Mutating a minibinder against a Mut7-C RNAse domain

The target is the Mut7-C RNAse domain-containing protein from a Thermoplasmata archaeon.

Target sequence: MLMADNMLGTLAKWLRVAGVDCEYADGMDDEELLEVASGGRTVLTRDRLLAQRCGDMGLYIPSDDLEEQLVQVMKAFPDATEGGPLSRCLVCNVPVETASPGDVDGSVPEGVMERHQEFWMCPRCGRAYWAGSHVDDMLNRLSAIKERARERPDEGPA

Starting binder sequence: QKPFAFAETYEGKTYVFELAIGENGIPLVYAFDAENYEYDEEDYEEDSLSEEEAYELFDEVLSRQ

Predicted starting complex, target first:
């Protein structure tokens, strides 16, 4: 689906957090990224000329602020998060699979093993995931931030 | 839209990252010392990194792969 160039490694990881299929172009040059774009992945880049060269398969990311970058990508690809969180390994970019507590023992802190019964595991690297429990305040804060972002000034800086 | 969490060891210390995904897909991150993570919920601020520190550590930890 997406390919983040080497300037956007942090963005790629956070897109994976949201369940988005996003590869990271570590070590690729512009010509390799153009081949990726022709192969059907949208190239995310902070390089305006590269984005223009990718045509419809390029997205220029002007901001260096992660939150602004995420907002831009989510607006451009509203369906990309259909898999939801806990769907994809943050490192390997592959779908995670359900796992028993016995499968993740030793990879998960003891307190977590005592309080959680559902786990997911990357079939490639073995990294374990579970559903967190400390979220309500964060979601309220996020909603306030999103409301501010939606009030973007009409005139904006030129 | 439930947050998800994972543990990662960095420089000999294990952290738990809790991540939340908002309505527009904007994640929030907390990073906790795993030894205290589920031990004392009322002290999460004492056991967690600042928002900026958590983002930086999360990126550093996952970039090592």
């Amino acid at each position: 689906m997406l390919m983040a160039d080497n300037m956007l490694g942090t963005l790629a990881k956070w897109l994976r957090v949201a369940g988005v299929d996003c590869e990271y172009a570590d070590g690729m040059d512009d010509e390799e990224l153009l081949e990726v774009a022709s192969g059907g992945r949208t190239v995310l880049t902070r390089d305006r000329l590269l984005a223009q060269r990718c045509g419809d398969m390029g997205l220029y990311i002007p901001s260096d602020d992660l939150e602004e970058q995420l907002v831009q990508v989510m607006k451009a690809f509203p369906d990309a998060t259909e898999g939801g969180p806990l769907s994809r390994c943050l490192v390997c970019n592959v779908p995670v699979e359900t796992a028993s507590p016995g499968d993740v023992d030793g990879s998960v802190p003891e307190g977590v093993m005592e309080r959680h019964q559902e786990f997911w595991m990357c079939p490639r690297c073995g990294r374990a995931y579970w559903a967190g429990s400390h979220v309500d305040d964060m979601l309220n804060r996020l909603s306030a931030i999103k409301e501010r972002a939606r009030e973007r000034p009409d005139e904006g800086p030129a | 839209q439930k947050p998800f969490a994972f543990a990662e060891t960095y420089e000999g210390k294990t952290y738990v990252f809790e991540l939340a995904i908002g309505e527009n897909g904007i994640p929030l991150v907390y990073a906790f010392d795993a030894e205290n993570y589920e031990y004392d919920e009322e002290d999460y601020e004492e056991d967690s990194l600042s928002e900026e520190e958590a983002y930086e550590l999360f990126d550093e930890v996952l970039s090592r792969q």

All structures and effects described here are computed, and none has been confirmed by experiment.

What happens when round 1 mutates the binder's glutamate 18 to arginine? Prediction: affinity decreases. From the second strand, Glu18 lies against the target's Gly132 and hydrogen bonds to the Ser133 and His134 backbone and the His134 side chain. With arginine, the binder cannot be placed reliably. A carboxylate accepts hydrogen bonds whereas arginine donates them, which may explain the loss. The starting design remains the incumbent, the best so far.

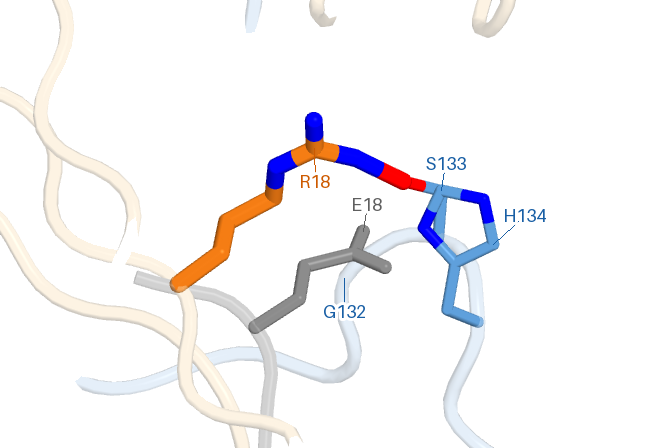
Glutamate 18 to arginine beside Gly132, Ser133 and His134, with the old side chain gray, the new one orange and target residues blue. Throughout, dashed lines are the polar contacts of just the one model drawn; some don't hold up in repeat predictions, and the text doesn't count them.

How does phenylalanine 6 to methionine fare in round 2? Prediction: the modelled interface deteriorates. Phe6, on the binder's first strand, rests against the target's Leu90 and Tyr129, while the methionine variant has no dependable binding position. A flat, rigid ring probably suits this patch better than a flexible chain. Phe6 stays.

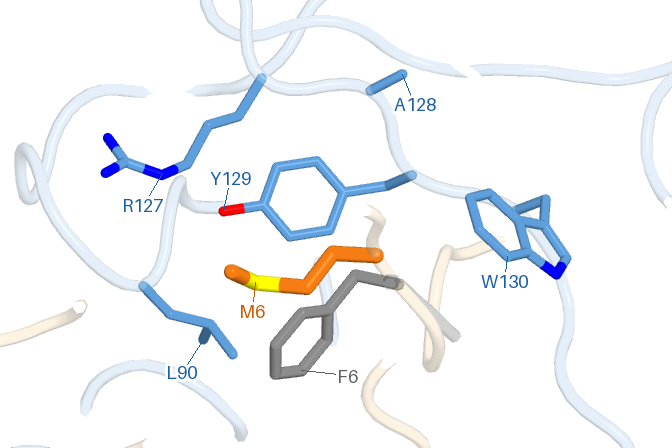
Phenylalanine 6 to methionine near the target's Leu90 and Tyr129.

Round 3 mutates glutamate 18 to aspartate. What follows? Prediction: the effect on binding is negative. The binder shifts, and Asp18 still touches the target's Gly132 and hydrogen bonds to Ser133, but no longer reaches His134. Since the charge is unchanged, length seems to matter too. The incumbent keeps Glu18.

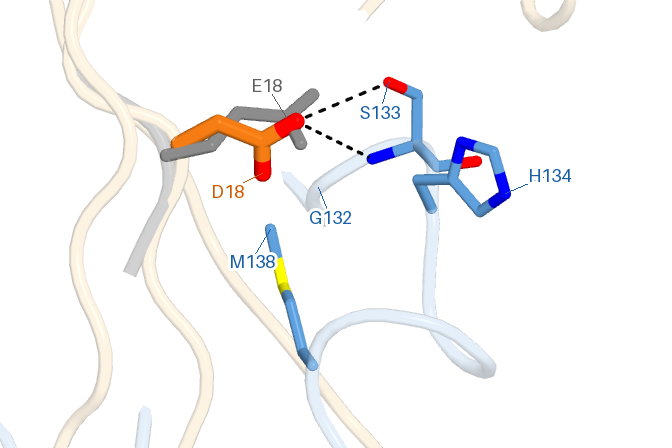
Glutamate 18 to aspartate beside the target's Gly132, Ser133 and His134.

What does round 4 bring, with alanine 7 to histidine, glutamate 18 to alanine, glycine 22 to aspartate and leucine 62 to glutamate? Prediction: affinity decreases sharply. In the incumbent, first-strand Ala7 meets the target's Pro109 and Trp130, second-strand Gly22 only grazes Leu142 and Lys146, and helical Leu62 touches Leu90. The variant has no trustworthy placement. Crowding at position 7, lost hydrogen bonds at 18 and a charge beside the target's Leu90 could each contribute. All four are dropped.

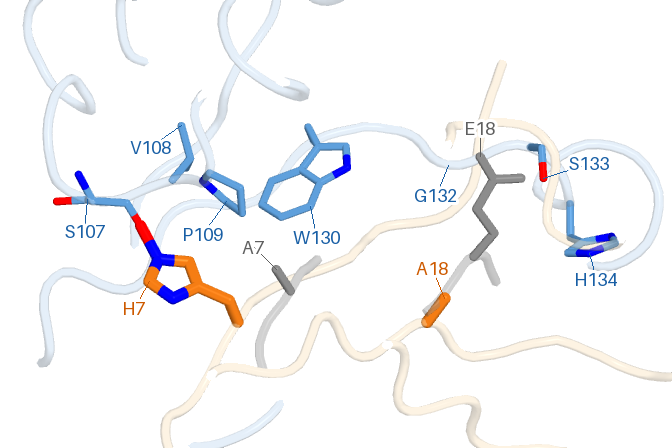
Alanine 7 to histidine and glutamate 18 to alanine, with the target's Pro109, Trp130, Ser133 and His134.

In round 5, what comes of leucine 19 to valine? Prediction: the modelled interface improves. On the binder's second strand, Leu19 touches the target's Val17, whereas Val19 touches both Val17 and Trp14. The binder's Ile21 also reaches Trp14, though it leaves Pro85. Compact, branched valine favors strands and may let this one settle against the target's hydrophobic helix face. This variant becomes the incumbent.

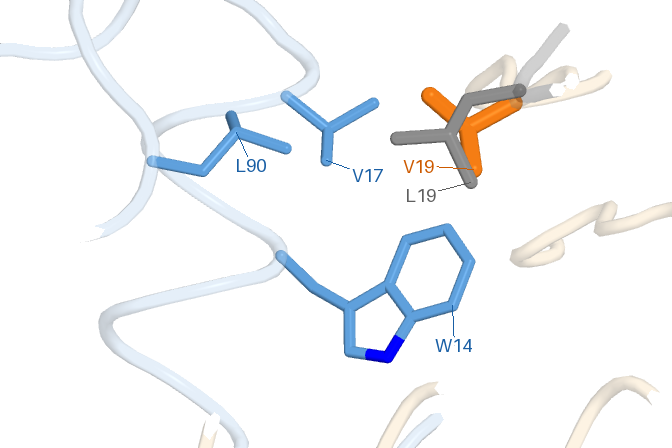
Leucine 19 to valine near the target's Trp14, Val17 and Leu90.

Round 6 combines glutamate 18 to arginine, proline 27 to glycine, tyrosine 30 to alanine and glutamate 38 to aspartate. What is the result? Prediction: the effect on binding is strongly negative. On the incumbent's third strand, Pro27 meets the target's Trp14, Glu67 and Leu70, and Tyr30 meets Met138. The binder's loop residue Glu38 forms a salt bridge with the target's Arg115. No credible arrangement emerges for the variant. Arg18 was unfavorable alone, and the smaller replacements may add to the damage, but their shares are unknown. None is kept.

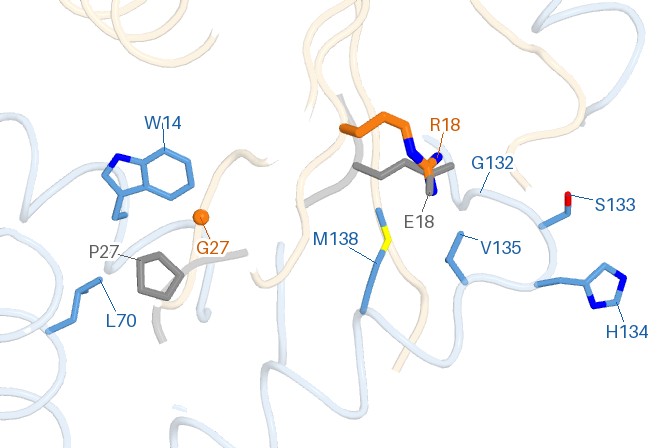
Glutamate 18 to arginine and proline 27 to glycine, with the target's Trp14, Leu70, Ser133 and His134.

What does valine 16 to isoleucine do in round 7? Prediction: affinity is essentially unchanged. The larger second-strand side chain keeps its contact with the target's Trp130 and adds Pro109. Meanwhile, the binder's Ala34 leaves Pro109, and its Glu38 loses hydrogen bonds to the target's His116 and Ser133. Gains and losses may cancel, and Val16 stays.

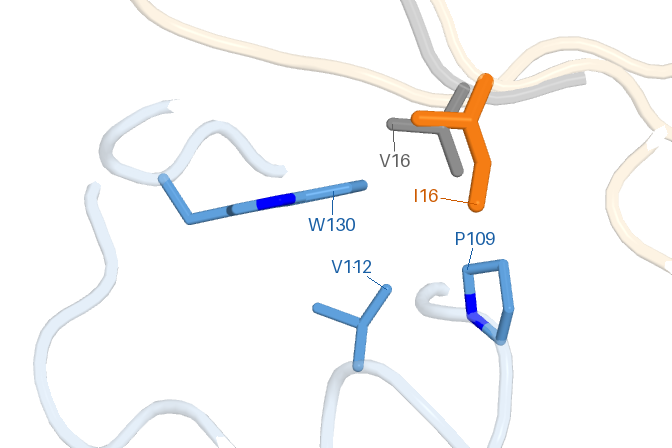
Valine 16 to isoleucine near the target's Pro109, Val112 and Trp130.

How does the design respond to phenylalanine 4 to glutamate in round 8? Prediction: the effect on binding is about neutral. First-strand Phe4 sits among the target's Val17, Pro85, Leu86, Leu90 and Tyr129. With Glu4 the binder shifts, and the new residue touches Ala131 and Val135 and hydrogen bonds to the Trp130 and Gly132 backbone. The binder's Pro3 and Phe6 now meet Leu86, so rearrangement may compensate for the missing ring. The incumbent stands.

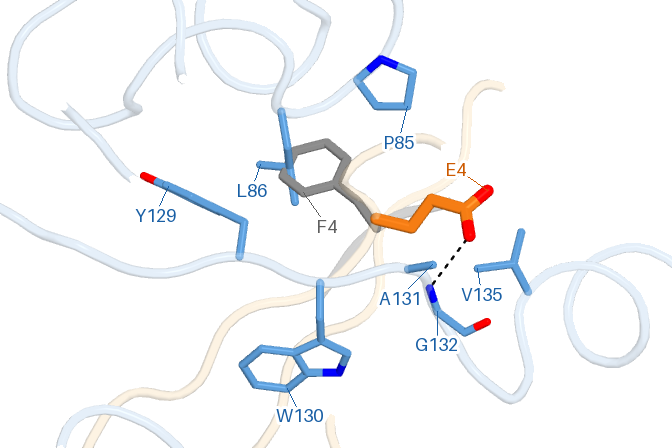
Phenylalanine 4 to glutamate among the target's Leu86, Tyr129, Trp130 and Gly132.

And phenylalanine 4 to methionine, in round 9? Prediction: affinity increases. The binder shifts, and Met4 keeps the target's Pro85 and Leu86 while trading Val17, Leu90 and Tyr129 for Trp120, Trp130 and Ala131. The binder's Phe6 and Val19 also gain contact with Leu86. A flexible hydrophobic chain may help its neighbors fit around this target loop. Met4 joins Val19 in the incumbent.

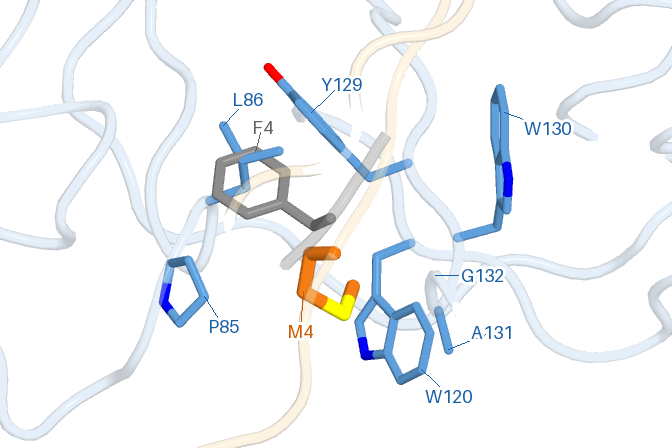
Phenylalanine 4 to methionine among the target's Pro85, Leu86, Trp120 and Trp130.

Round 10 tries methionine 4 to phenylalanine, alanine 34 to proline, glutamate 41 to glutamine and phenylalanine 58 to methionine. How do they fare? Prediction: together they diminish binding. In a shifted complex, Phe4 returns to the target's Val17, Leu90 and Tyr129. Among the binder's loop residues, Pro34 touches the target's Pro109 as alanine did, and Gln41 finds His134 where glutamate had no stable partner. Helical Met58 retains the target's Trp14 but loses Val17. Undoing round 9 plausibly contributes, though the mutations cannot be separated here. The set is discarded.

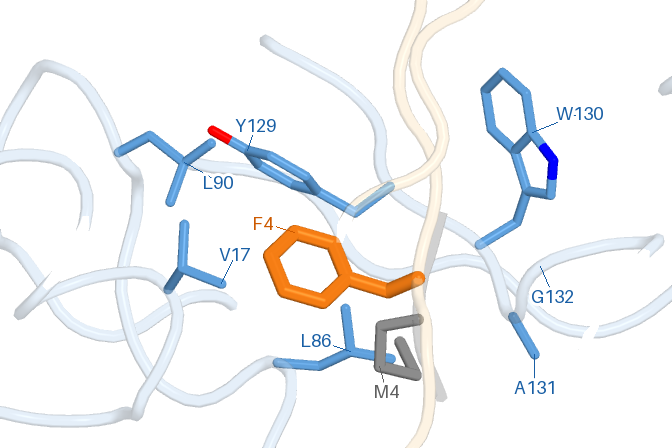
Methionine 4 to phenylalanine among the target's Val17, Leu86, Leu90 and Tyr129.

What is the effect of glutamine 1 to asparagine in round 11? Prediction: binding holds about level. At the binder's tip, Gln1 hydrogen bonds to the backbone of the target's Thr81 and Glu82 and touches Gly84 and Pro85. The shorter Asn1 merely brushes Pro85, suggesting that those terminal contacts contribute little. Gln1 is retained.

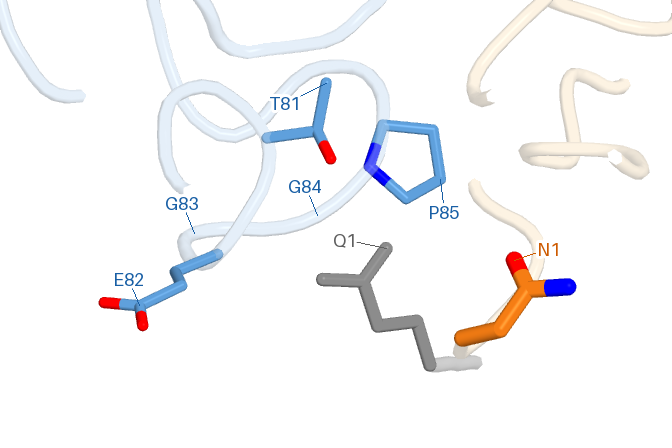
Glutamine 1 to asparagine beside the target's Thr81, Glu82, Gly84 and Pro85.

What happens in round 12, with lysine 2 to arginine, alanine 7 to glycine, glutamate 8 to leucine and alanine 20 to glycine? Prediction: the modelled interface deteriorates. The binder shifts, and along its first strand Arg2 only skims the target's Ala131, which lysine rested against. Gly7 loses the target's Pro109, and Leu8 cannot form glutamate's salt bridge with Arg127. Second-strand position 20 makes little contact either way. Lost contacts and glycine's tendency to loosen strands are both possible causes. The incumbent is unchanged.

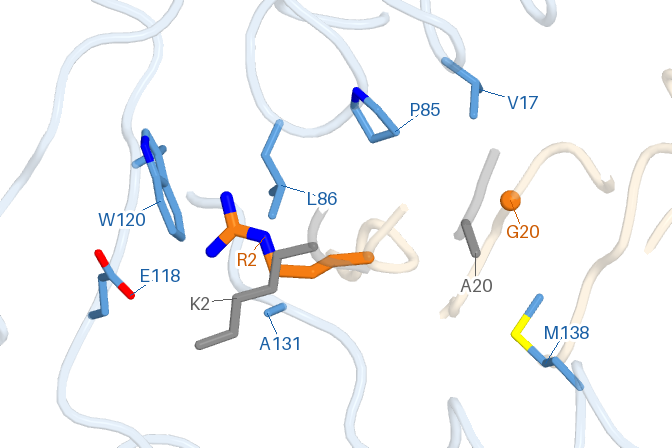
Lysine 2 to arginine and alanine 20 to glycine, with the target's Val17, Pro85 and Ala131.

Where does isoleucine 26 to arginine lead in round 13? Prediction: affinity stays much the same. On the binder's third strand, Ile26 lies against the target's Leu70 and Val71, while Arg26 instead forms a salt bridge with Glu67. This helix offers both hydrophobic and acidic partners, and the exchange appears roughly even. Ile26 stays.

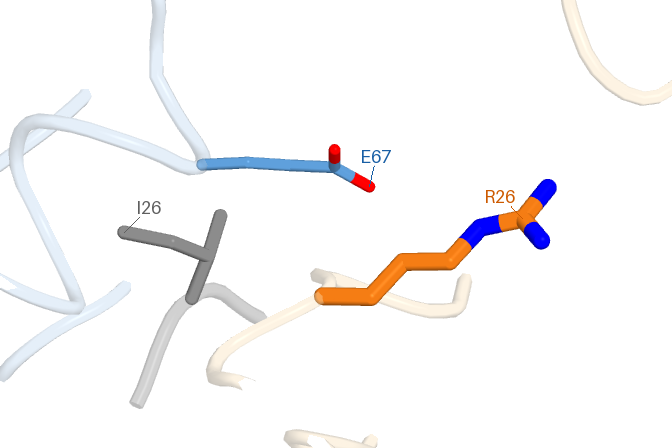
Isoleucine 26 to arginine near the target's Glu67, with the old binder laid onto the new pose.

Round 14 makes proline 3 to serine, isoleucine 21 to valine, glycine 22 to leucine and tyrosine 30 to arginine. What is their joint effect? Prediction: they boost binding. The binder shifts, and first-strand Ser3 keeps proline's backbone hydrogen bond with the target's Gly132 while adding bonds to Ser133. Unlike proline, serine has a backbone NH, which may help extend the strand pairing.

On the second strand, Val21 keeps the target's Ala18 and exchanges Pro85 for Trp14 and Val17, while Leu22 reaches Val135 where glycine had no lasting contact. Third-strand Arg30 trades the target's Val135 for Met138 and Arg141, despite the nearby like charge. No single mutation can take the credit, and all four enter the incumbent.

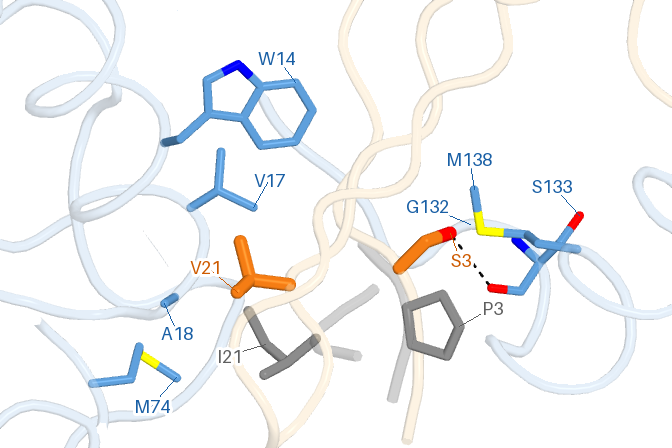
Proline 3 to serine and isoleucine 21 to valine, with the target's Trp14, Val17, Ala18, Gly132 and Ser133.

On this background, what does glutamine 1 to asparagine do in round 15? Prediction: binding shows no clear change. The binder's Gln1 now hydrogen bonds with the target's His134 and Val135. Asn1 loses the former but keeps the backbone pairing and contact with Val135, which probably depend little on side-chain length. Gln1 remains.

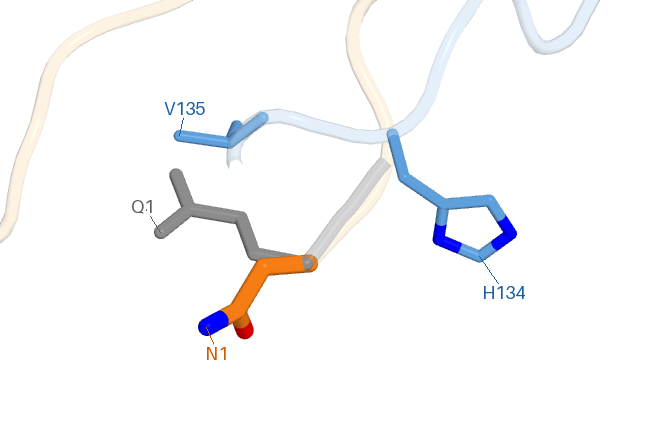
Glutamine 1 to asparagine beside the target's His134 and Val135.

How does aspartate 59 to glutamate play out in round 16? Prediction: the effect on affinity is negligible. From the binder's helix, Asp59 hydrogen bonds to the target's Thr10 and forms a salt bridge with Lys13. Glu59 still touches Thr10 but loses both polar links, and the contacts do not explain why this costs so little. Asp59 stays.

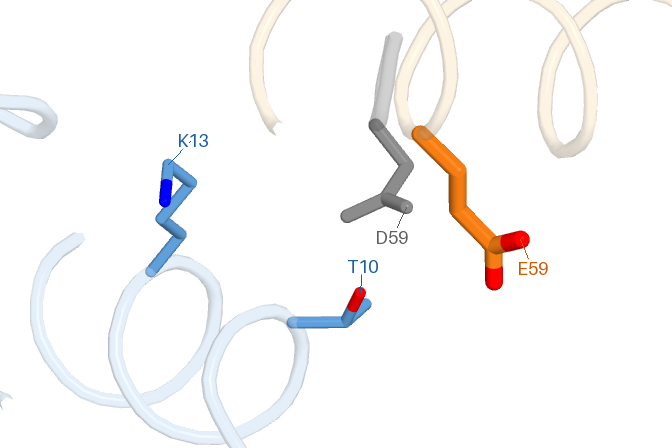
Aspartate 59 to glutamate near the target's Thr10 and Lys13.

The best design overall is the round 14 incumbent, carrying Ser3, Met4, Val19, Val21, Leu22 and Arg30. Its modelled interface is confident and far better than the starting one.

Final binder sequence: QKSMAFAETYEGKTYVFEVAVLENGIPLVRAFDAENYEYDEEDYEEDSLSEEEAYELFDEVLSRQ

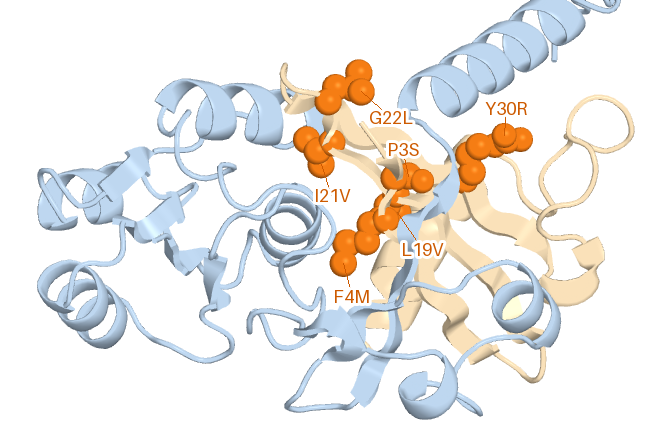
The final complex, with the target pale blue, the binder pale orange and side chains that differ from the start as orange spheres.

For this target, the predictions favor a binder strand that pairs its backbone, through positions 3 and 5, with the target's Trp130, Gly132 and Ser133. They favor flexible methionine at binder position 4, near the target's Leu86, and a phenylalanine ring at 6, against Leu90 and Tyr129. Binder position 18, beside the target's Ser133, prefers glutamate to both aspartate and arginine.

The target's Trp14 and Val17 appear to want compact hydrophobic partners, with the clearest evidence for valine at binder position 19. The binder's Val21, Pro27 and Phe58 also cover Trp14, and its Glu8 pairs with the target's Arg127, although none was tested alone. Binder positions 1, 16, 26 and 59 tolerate the substitutions tried, with no predicted gain. The predictions argue against shortening or reversing the charge of the binder's Glu18, against swapping its Phe6 for methionine and, more tentatively, against putting glycine into its contacting strands.